User: How does a small helical binder fit a site that mixes many acidic side chains with aromatic rings and exposed backbone? The target is spectinomycin 9-adenylyltransferase from Bacillales.

Target: MDTQMVLDQTVELFKEELHDNLIGIYLHGSLAMGCFHPEGSDIDLIIVAAEKLSHDHMRRLVEKIMALEDTMANRQGLELSLVLESSLKELVYPPLFELHYSAFHRERYLTDDHYICGGFADADLVAHYTVIYHRGIVLYGKPIREVFMPVDRQHYVQAILNDVEHAVQDIAGSPTYYTLNLCRVLYYLKENVVSSKKEGGEWGLCVLPSEYHSIIERALDAYRQGDQSHVDSVPDELIPFAKYMLEEIHRVLD

Starting minibinder: MKTLEELAEELMEEFKEKAKEAGKSALAAKFAKQVRRLLRIFEGDDEEKKEILRDGFNDMVNKYL

Model: It has to compensate for the water it strips from polar groups while matching the surface's shape. All structures and binding effects here are computed, not measured. Each trial is compared with the incumbent, the best design so far.

User: In binder helix 3, Ile52 rests against target Arg108 and Tyr115. What does I52E do?

Model: Predicted binding is about the same, so isoleucine stays. Glutamate keeps both contacts, adding a salt bridge to Arg108 and a hydrogen bond to Tyr115. Binder Glu51 loses its own bridge to Arg108, suggesting an exchange with little net gain.

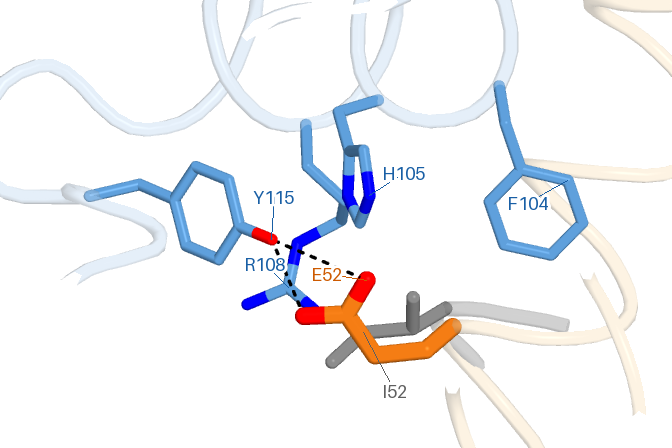
I52E, with the old side chain gray, the new one orange, and target residues including Arg108 and Tyr115 blue. Dashes in these pictures mark polar contacts in a single prediction; the description keeps to bonds found in a majority of the models.

User: Binder Gly56, in the same helix, grazes target Phe104. What about G56V?

Model: It is predicted to bind far worse. Valine meets Phe104, but binder Asp55 and Asp59 each lose a contact. The added bulk probably disturbs how the helix sits.

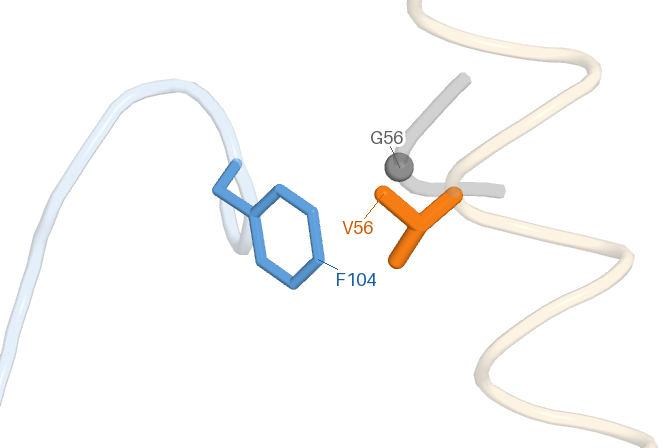
G56V beside target Phe104.

User: Further along, binder Lys63 touches target Ala103 and hydrogen-bonds to the backbone of Gln76. How does K63E fare?

Model: Predicted binding is worse. Glutamate finds no lasting contact, plausibly because it is shorter and cannot donate that hydrogen bond.

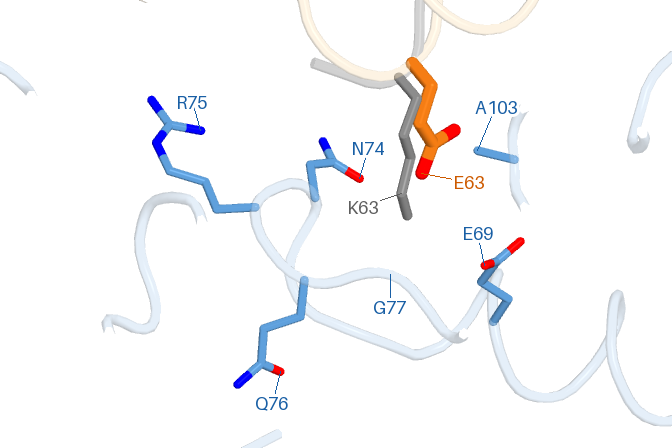
K63E near target Glu69, Gln76 and Ala103.

User: And L53P, where helix 3's leucine only brushes target Phe104?

Model: This variant is predicted to bind far worse. Proline makes no stable target contact, and binder Phe42, Glu43 and Ile52 lose packing. Lacking a backbone NH, it probably distorts the helix.

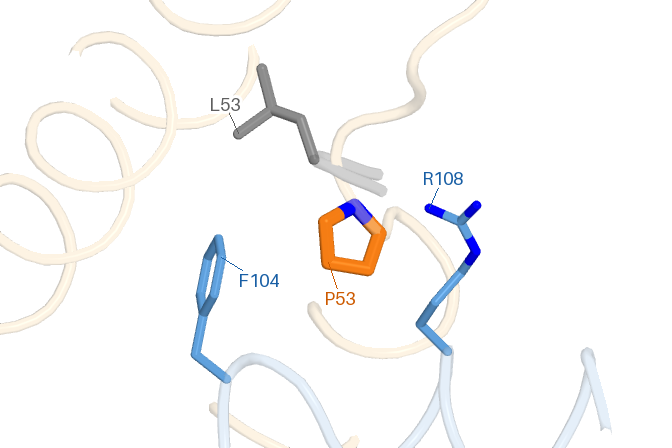
L53P with target Phe104 and Arg108.

User: Back at binder Gly56, at the edge of target Phe104, what does G56Q give?

Model: Far worse predicted binding. Glutamine packs against Phe104 and hydrogen-bonds to its backbone, yet binder Phe42 and Glu43 lose contacts. Together with valine, this suggests there is little room here for either polar or greasy side chains.

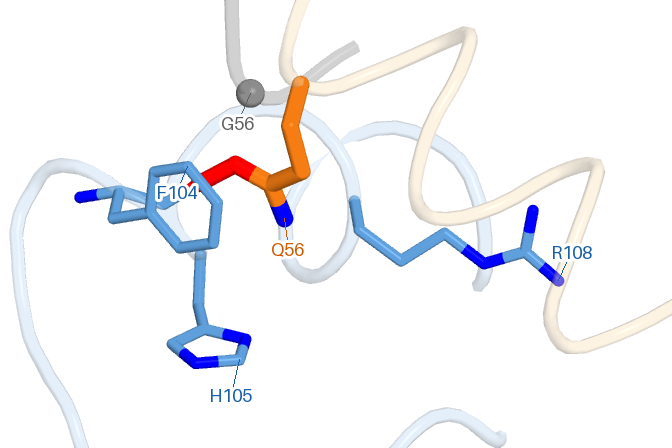
G56Q with target Phe104, His105 and Arg108.

User: Leu38 in binder helix 2 leans on target Phe104. What happens with L38P?

Model: The prediction hardly moves, and leucine stays. Proline only skims Phe104, and binder Arg37, Phe42 and Glu43 each lose an interaction. The contacts do not explain why this is tolerated.

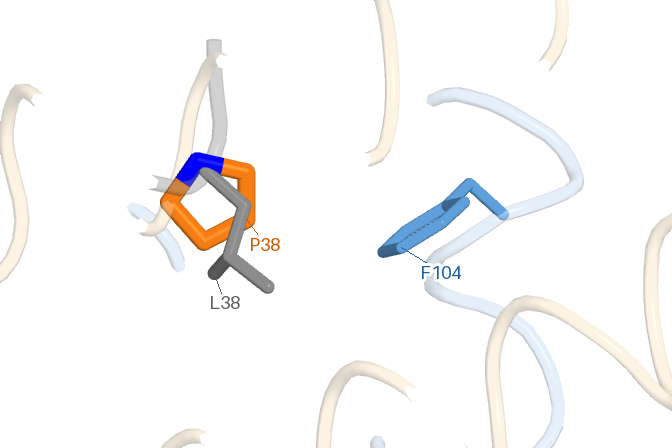
L38P beside target Phe104.

User: Binder Phe42 reaches from a loop to target His105, Tyr115, Cys117 and Phe120. What about F42I?

Model: It is predicted to bind worse. Isoleucine holds none of those contacts, although binder Ile41 picks up Phe120. A shorter, branched side chain apparently cannot span the patch as the ring does.

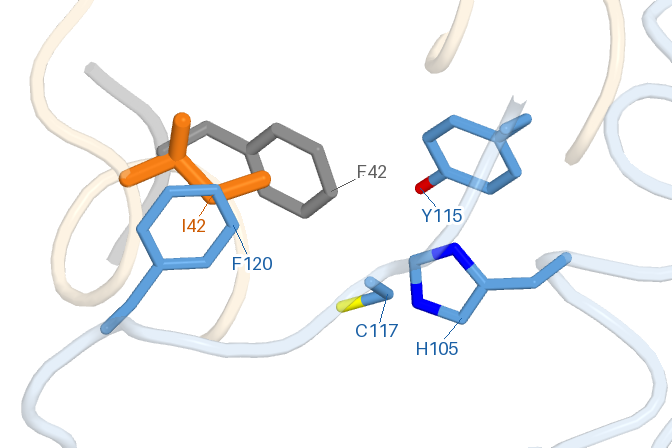
F42I with target His105, Tyr115, Cys117 and Phe120.

User: Arg37 in binder helix 2 forms salt bridges with target Glu79 and Asp122 and hydrogen-bonds to His100. How does R37N compare?

Model: It is predicted to bind about equally, so arginine remains. Asparagine gives up those interactions and merely approaches target Asp124. Perhaps the bridges return little more than the cost of removing water from their charges.

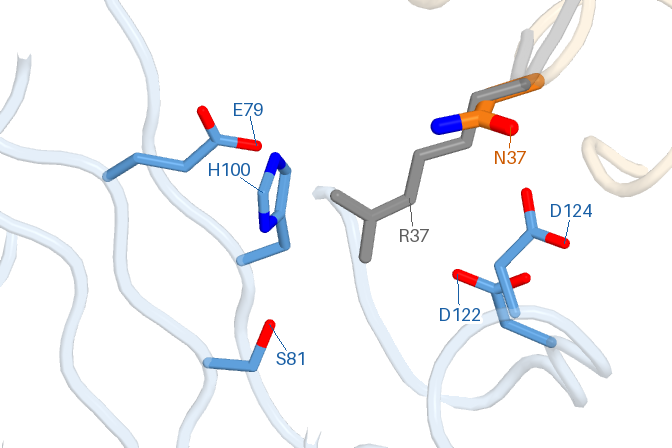
R37N with target Glu79, His100, Asp122 and Asp124.

User: On that helix, binder Gln34 hydrogen-bonds to target Ser102 and touches Phe104. What does Q34F do?

Model: Modelled binding gets worse. The ring contacts target Phe104 and His105, but the hydrogen bond disappears, binder Leu38 leaves Phe104, and binder Asp59 leaves target Arg106. The ring may crowd an already occupied patch.

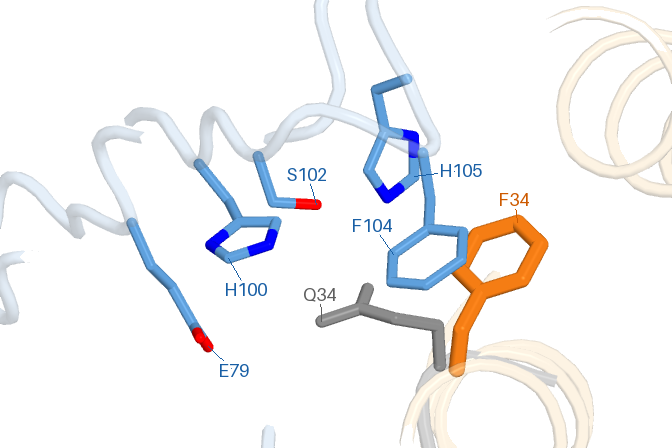
Q34F with target Ser102, Phe104 and His105.

User: Early in helix 2, the backbone of binder Ser25 hydrogen-bonds to target Ser174. And S25L?

Model: Predicted binding is probably worse, though this is uncertain. Leucine has only glancing contact with target Gly173 and Ser174, and the bond is lost, perhaps because its bulk shifts the backbone.

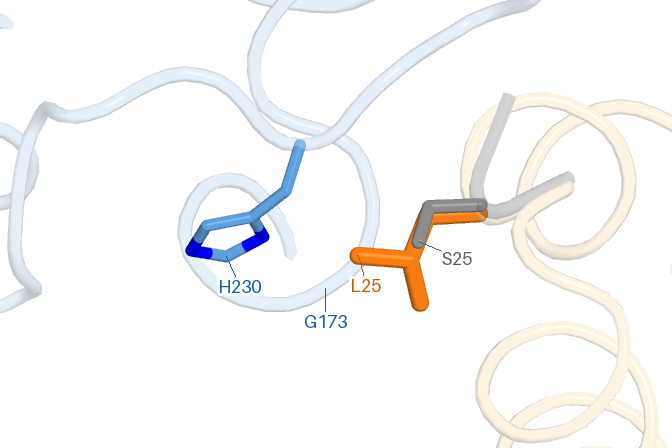
S25L with target Gly173 and His230.

User: What if K63T replaces the binder lysine that reaches target Gln76 and Ala103?

Model: The design is predicted to bind far worse. Threonine keeps Ala103 but loses the bond to Gln76, and binder Phe42 parts from target Tyr115. Short reach and the poor fit of beta-branched residues in helices may both contribute.

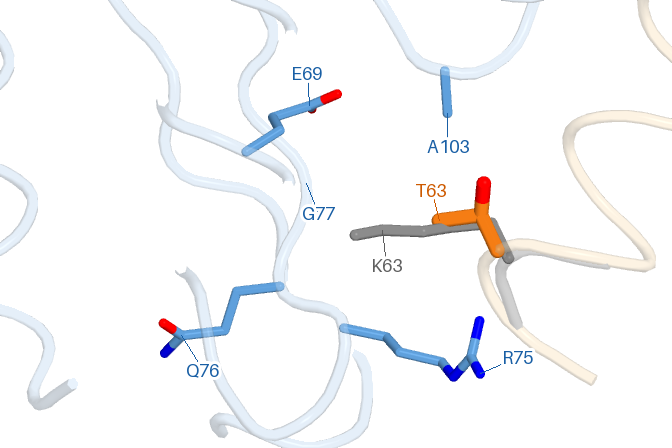
K63T near target Gln76, Gly77 and Ala103.

User: And K63F, replacing that same lysine?

Model: It is predicted to bind better and becomes the incumbent. Phenylalanine lies against target Glu69, Gln76, Gly77 and Ala103, while its backbone hydrogen-bonds to Arg75. Across these variants, covering the patch seems to matter more than carrying a positive charge.

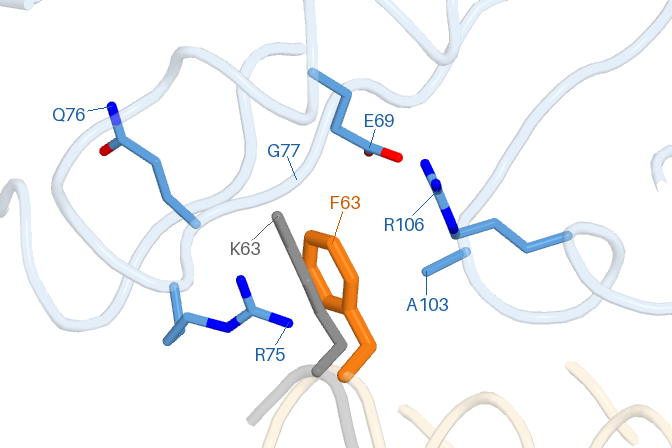
K63F with target Glu69, Arg75, Gln76, Gly77 and Ala103.

User: Asp59 in binder helix 3 touches target Phe104, Arg106 and Glu107. It hydrogen-bonds to the backbone of the latter two, close to Glu107's negative charge. What about D59H?

Model: Predicted binding is essentially unchanged, and aspartate stays. Histidine rests on target Ala103 and Arg106 without those hydrogen bonds. Their loss may cancel the relief from charge repulsion.

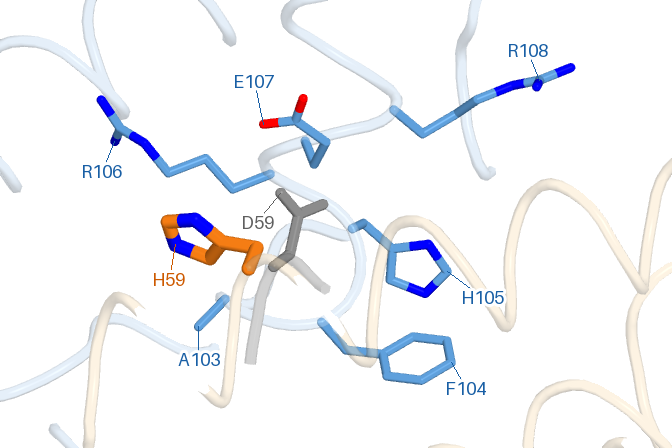
D59H with target Ala103, Arg106 and Glu107.

User: Binder Leu53 has just that faint contact with target Phe104. How does L53A fare?

Model: Worse binding is predicted. Alanine still grazes Phe104, but binder Arg40 loses a salt bridge and Phe63 a hydrogen bond. Since alanine suits helices, the leucine side chain itself probably matters, perhaps by supporting the binder's fold.

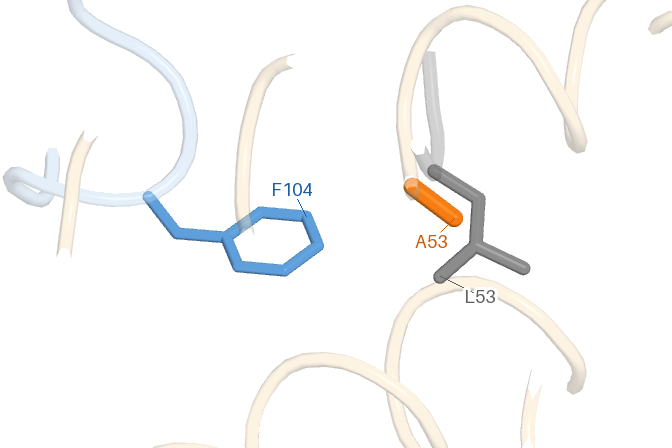
L53A beside target Phe104.

User: Ala26 in binder helix 2 sits against target Asp227. What does A26E do?

Model: The variant is predicted to bind better, so the change joins K63F. Glutamate hydrogen-bonds to target Thr176 and the backbone of Thr176 and Tyr177, and its own backbone pairs with that of Gln228. Binder Ser25 and Leu27 also gain contacts, while Gln34, Arg40 and Phe63 lose polar ones. The carboxylate likely caps the start of a target helix, where free NH groups welcome an acceptor.

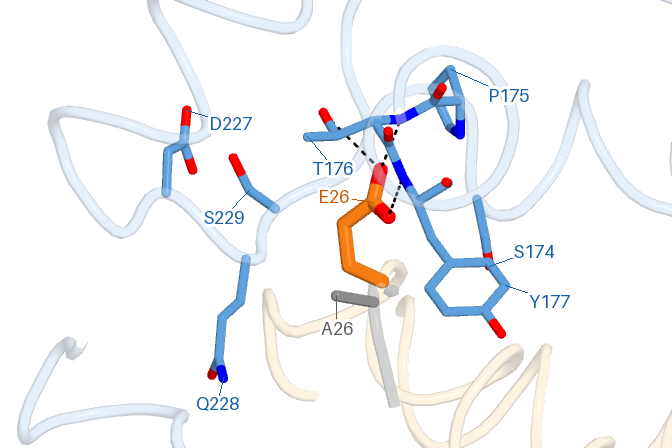
A26E with target Thr176, Tyr177, Asp227 and Gln228.

User: Binder Asp59 still holds the backbone of target Arg106 and Glu107, near a like charge. What about D59S?

Model: Predicted binding is better, making this the incumbent. Serine hydrogen-bonds to the backbone of target Ala103, Arg106 and Glu107. It probably benefits from removing the repulsion while, unlike histidine, preserving the backbone bonds.

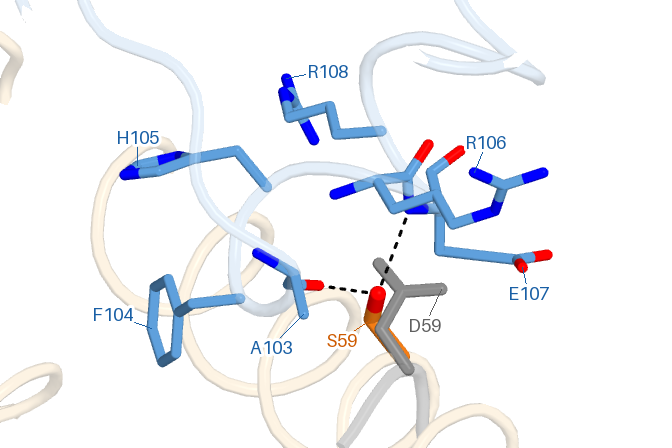
D59S with target Ala103, Arg106 and Glu107.

User: Lys16 in binder helix 1 scarcely reaches target Gly173. And K16S?

Model: It is predicted to bind about as well, and lysine stays. Serine has no persistent target contact, and binder Ser25 loses its bond to target Ser174. The position seems peripheral.

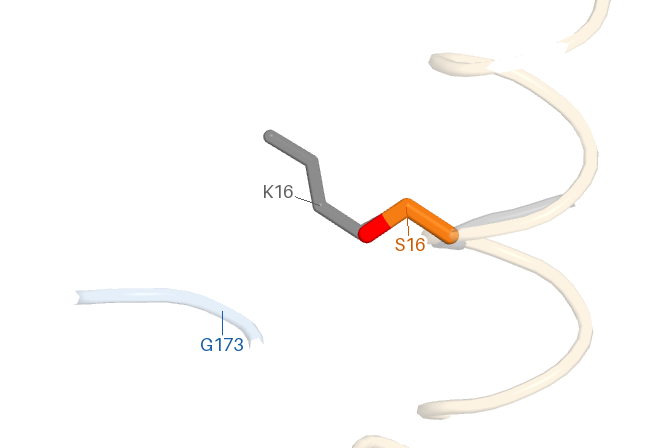
K16S near target Gly173.

User: Which design comes out best overall?

Model: A26E+D59S+K63F, which is predicted to bind far better than the start, with a confidently modelled interface.

Its sequence: MKTLEELAEELMEEFKEKAKEAGKSELAAKFAKQVRRLLRIFEGDDEEKKEILRDGFNSMVNFYL

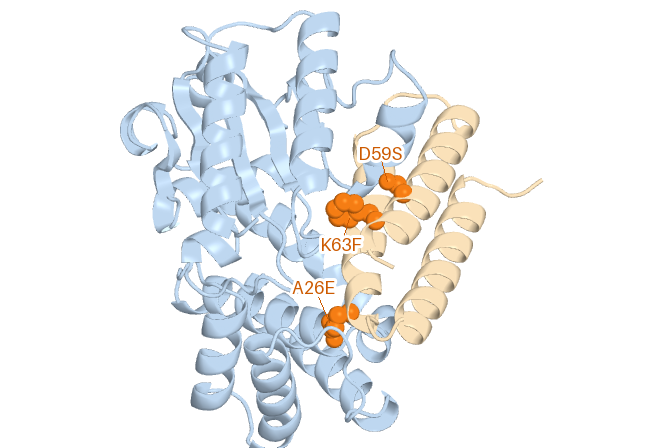
The whole complex, with the target pale blue, the binder pale orange, and the side chains of A26E+D59S+K63F as orange spheres.

User: What does this target want from a binder?

Model: The predictions favor glutamate at binder position 26 to meet the backbone of target Thr176 and Tyr177, and a small, neutral hydrogen-bonding residue at 59 beside target Glu107. They favor phenylalanine at 63, across target Gln76 and Ala103, and at 42, near target Phe120. Binder Phe31, Gln34, Leu38 and Met60 surround target Phe104, with Gly56 apparently leaving room and Leu53 lending support. Basic residues on binder helix 2 pair with the target's acids, although Arg37 can give way to asparagine with little predicted effect.

In the binder, the predictions argue against bulk at 56, an aromatic ring at 34, proline or alanine at 53, isoleucine at 42, glutamate or threonine at 63, and probably leucine at 25. Any new contact needs weighing against those it displaces.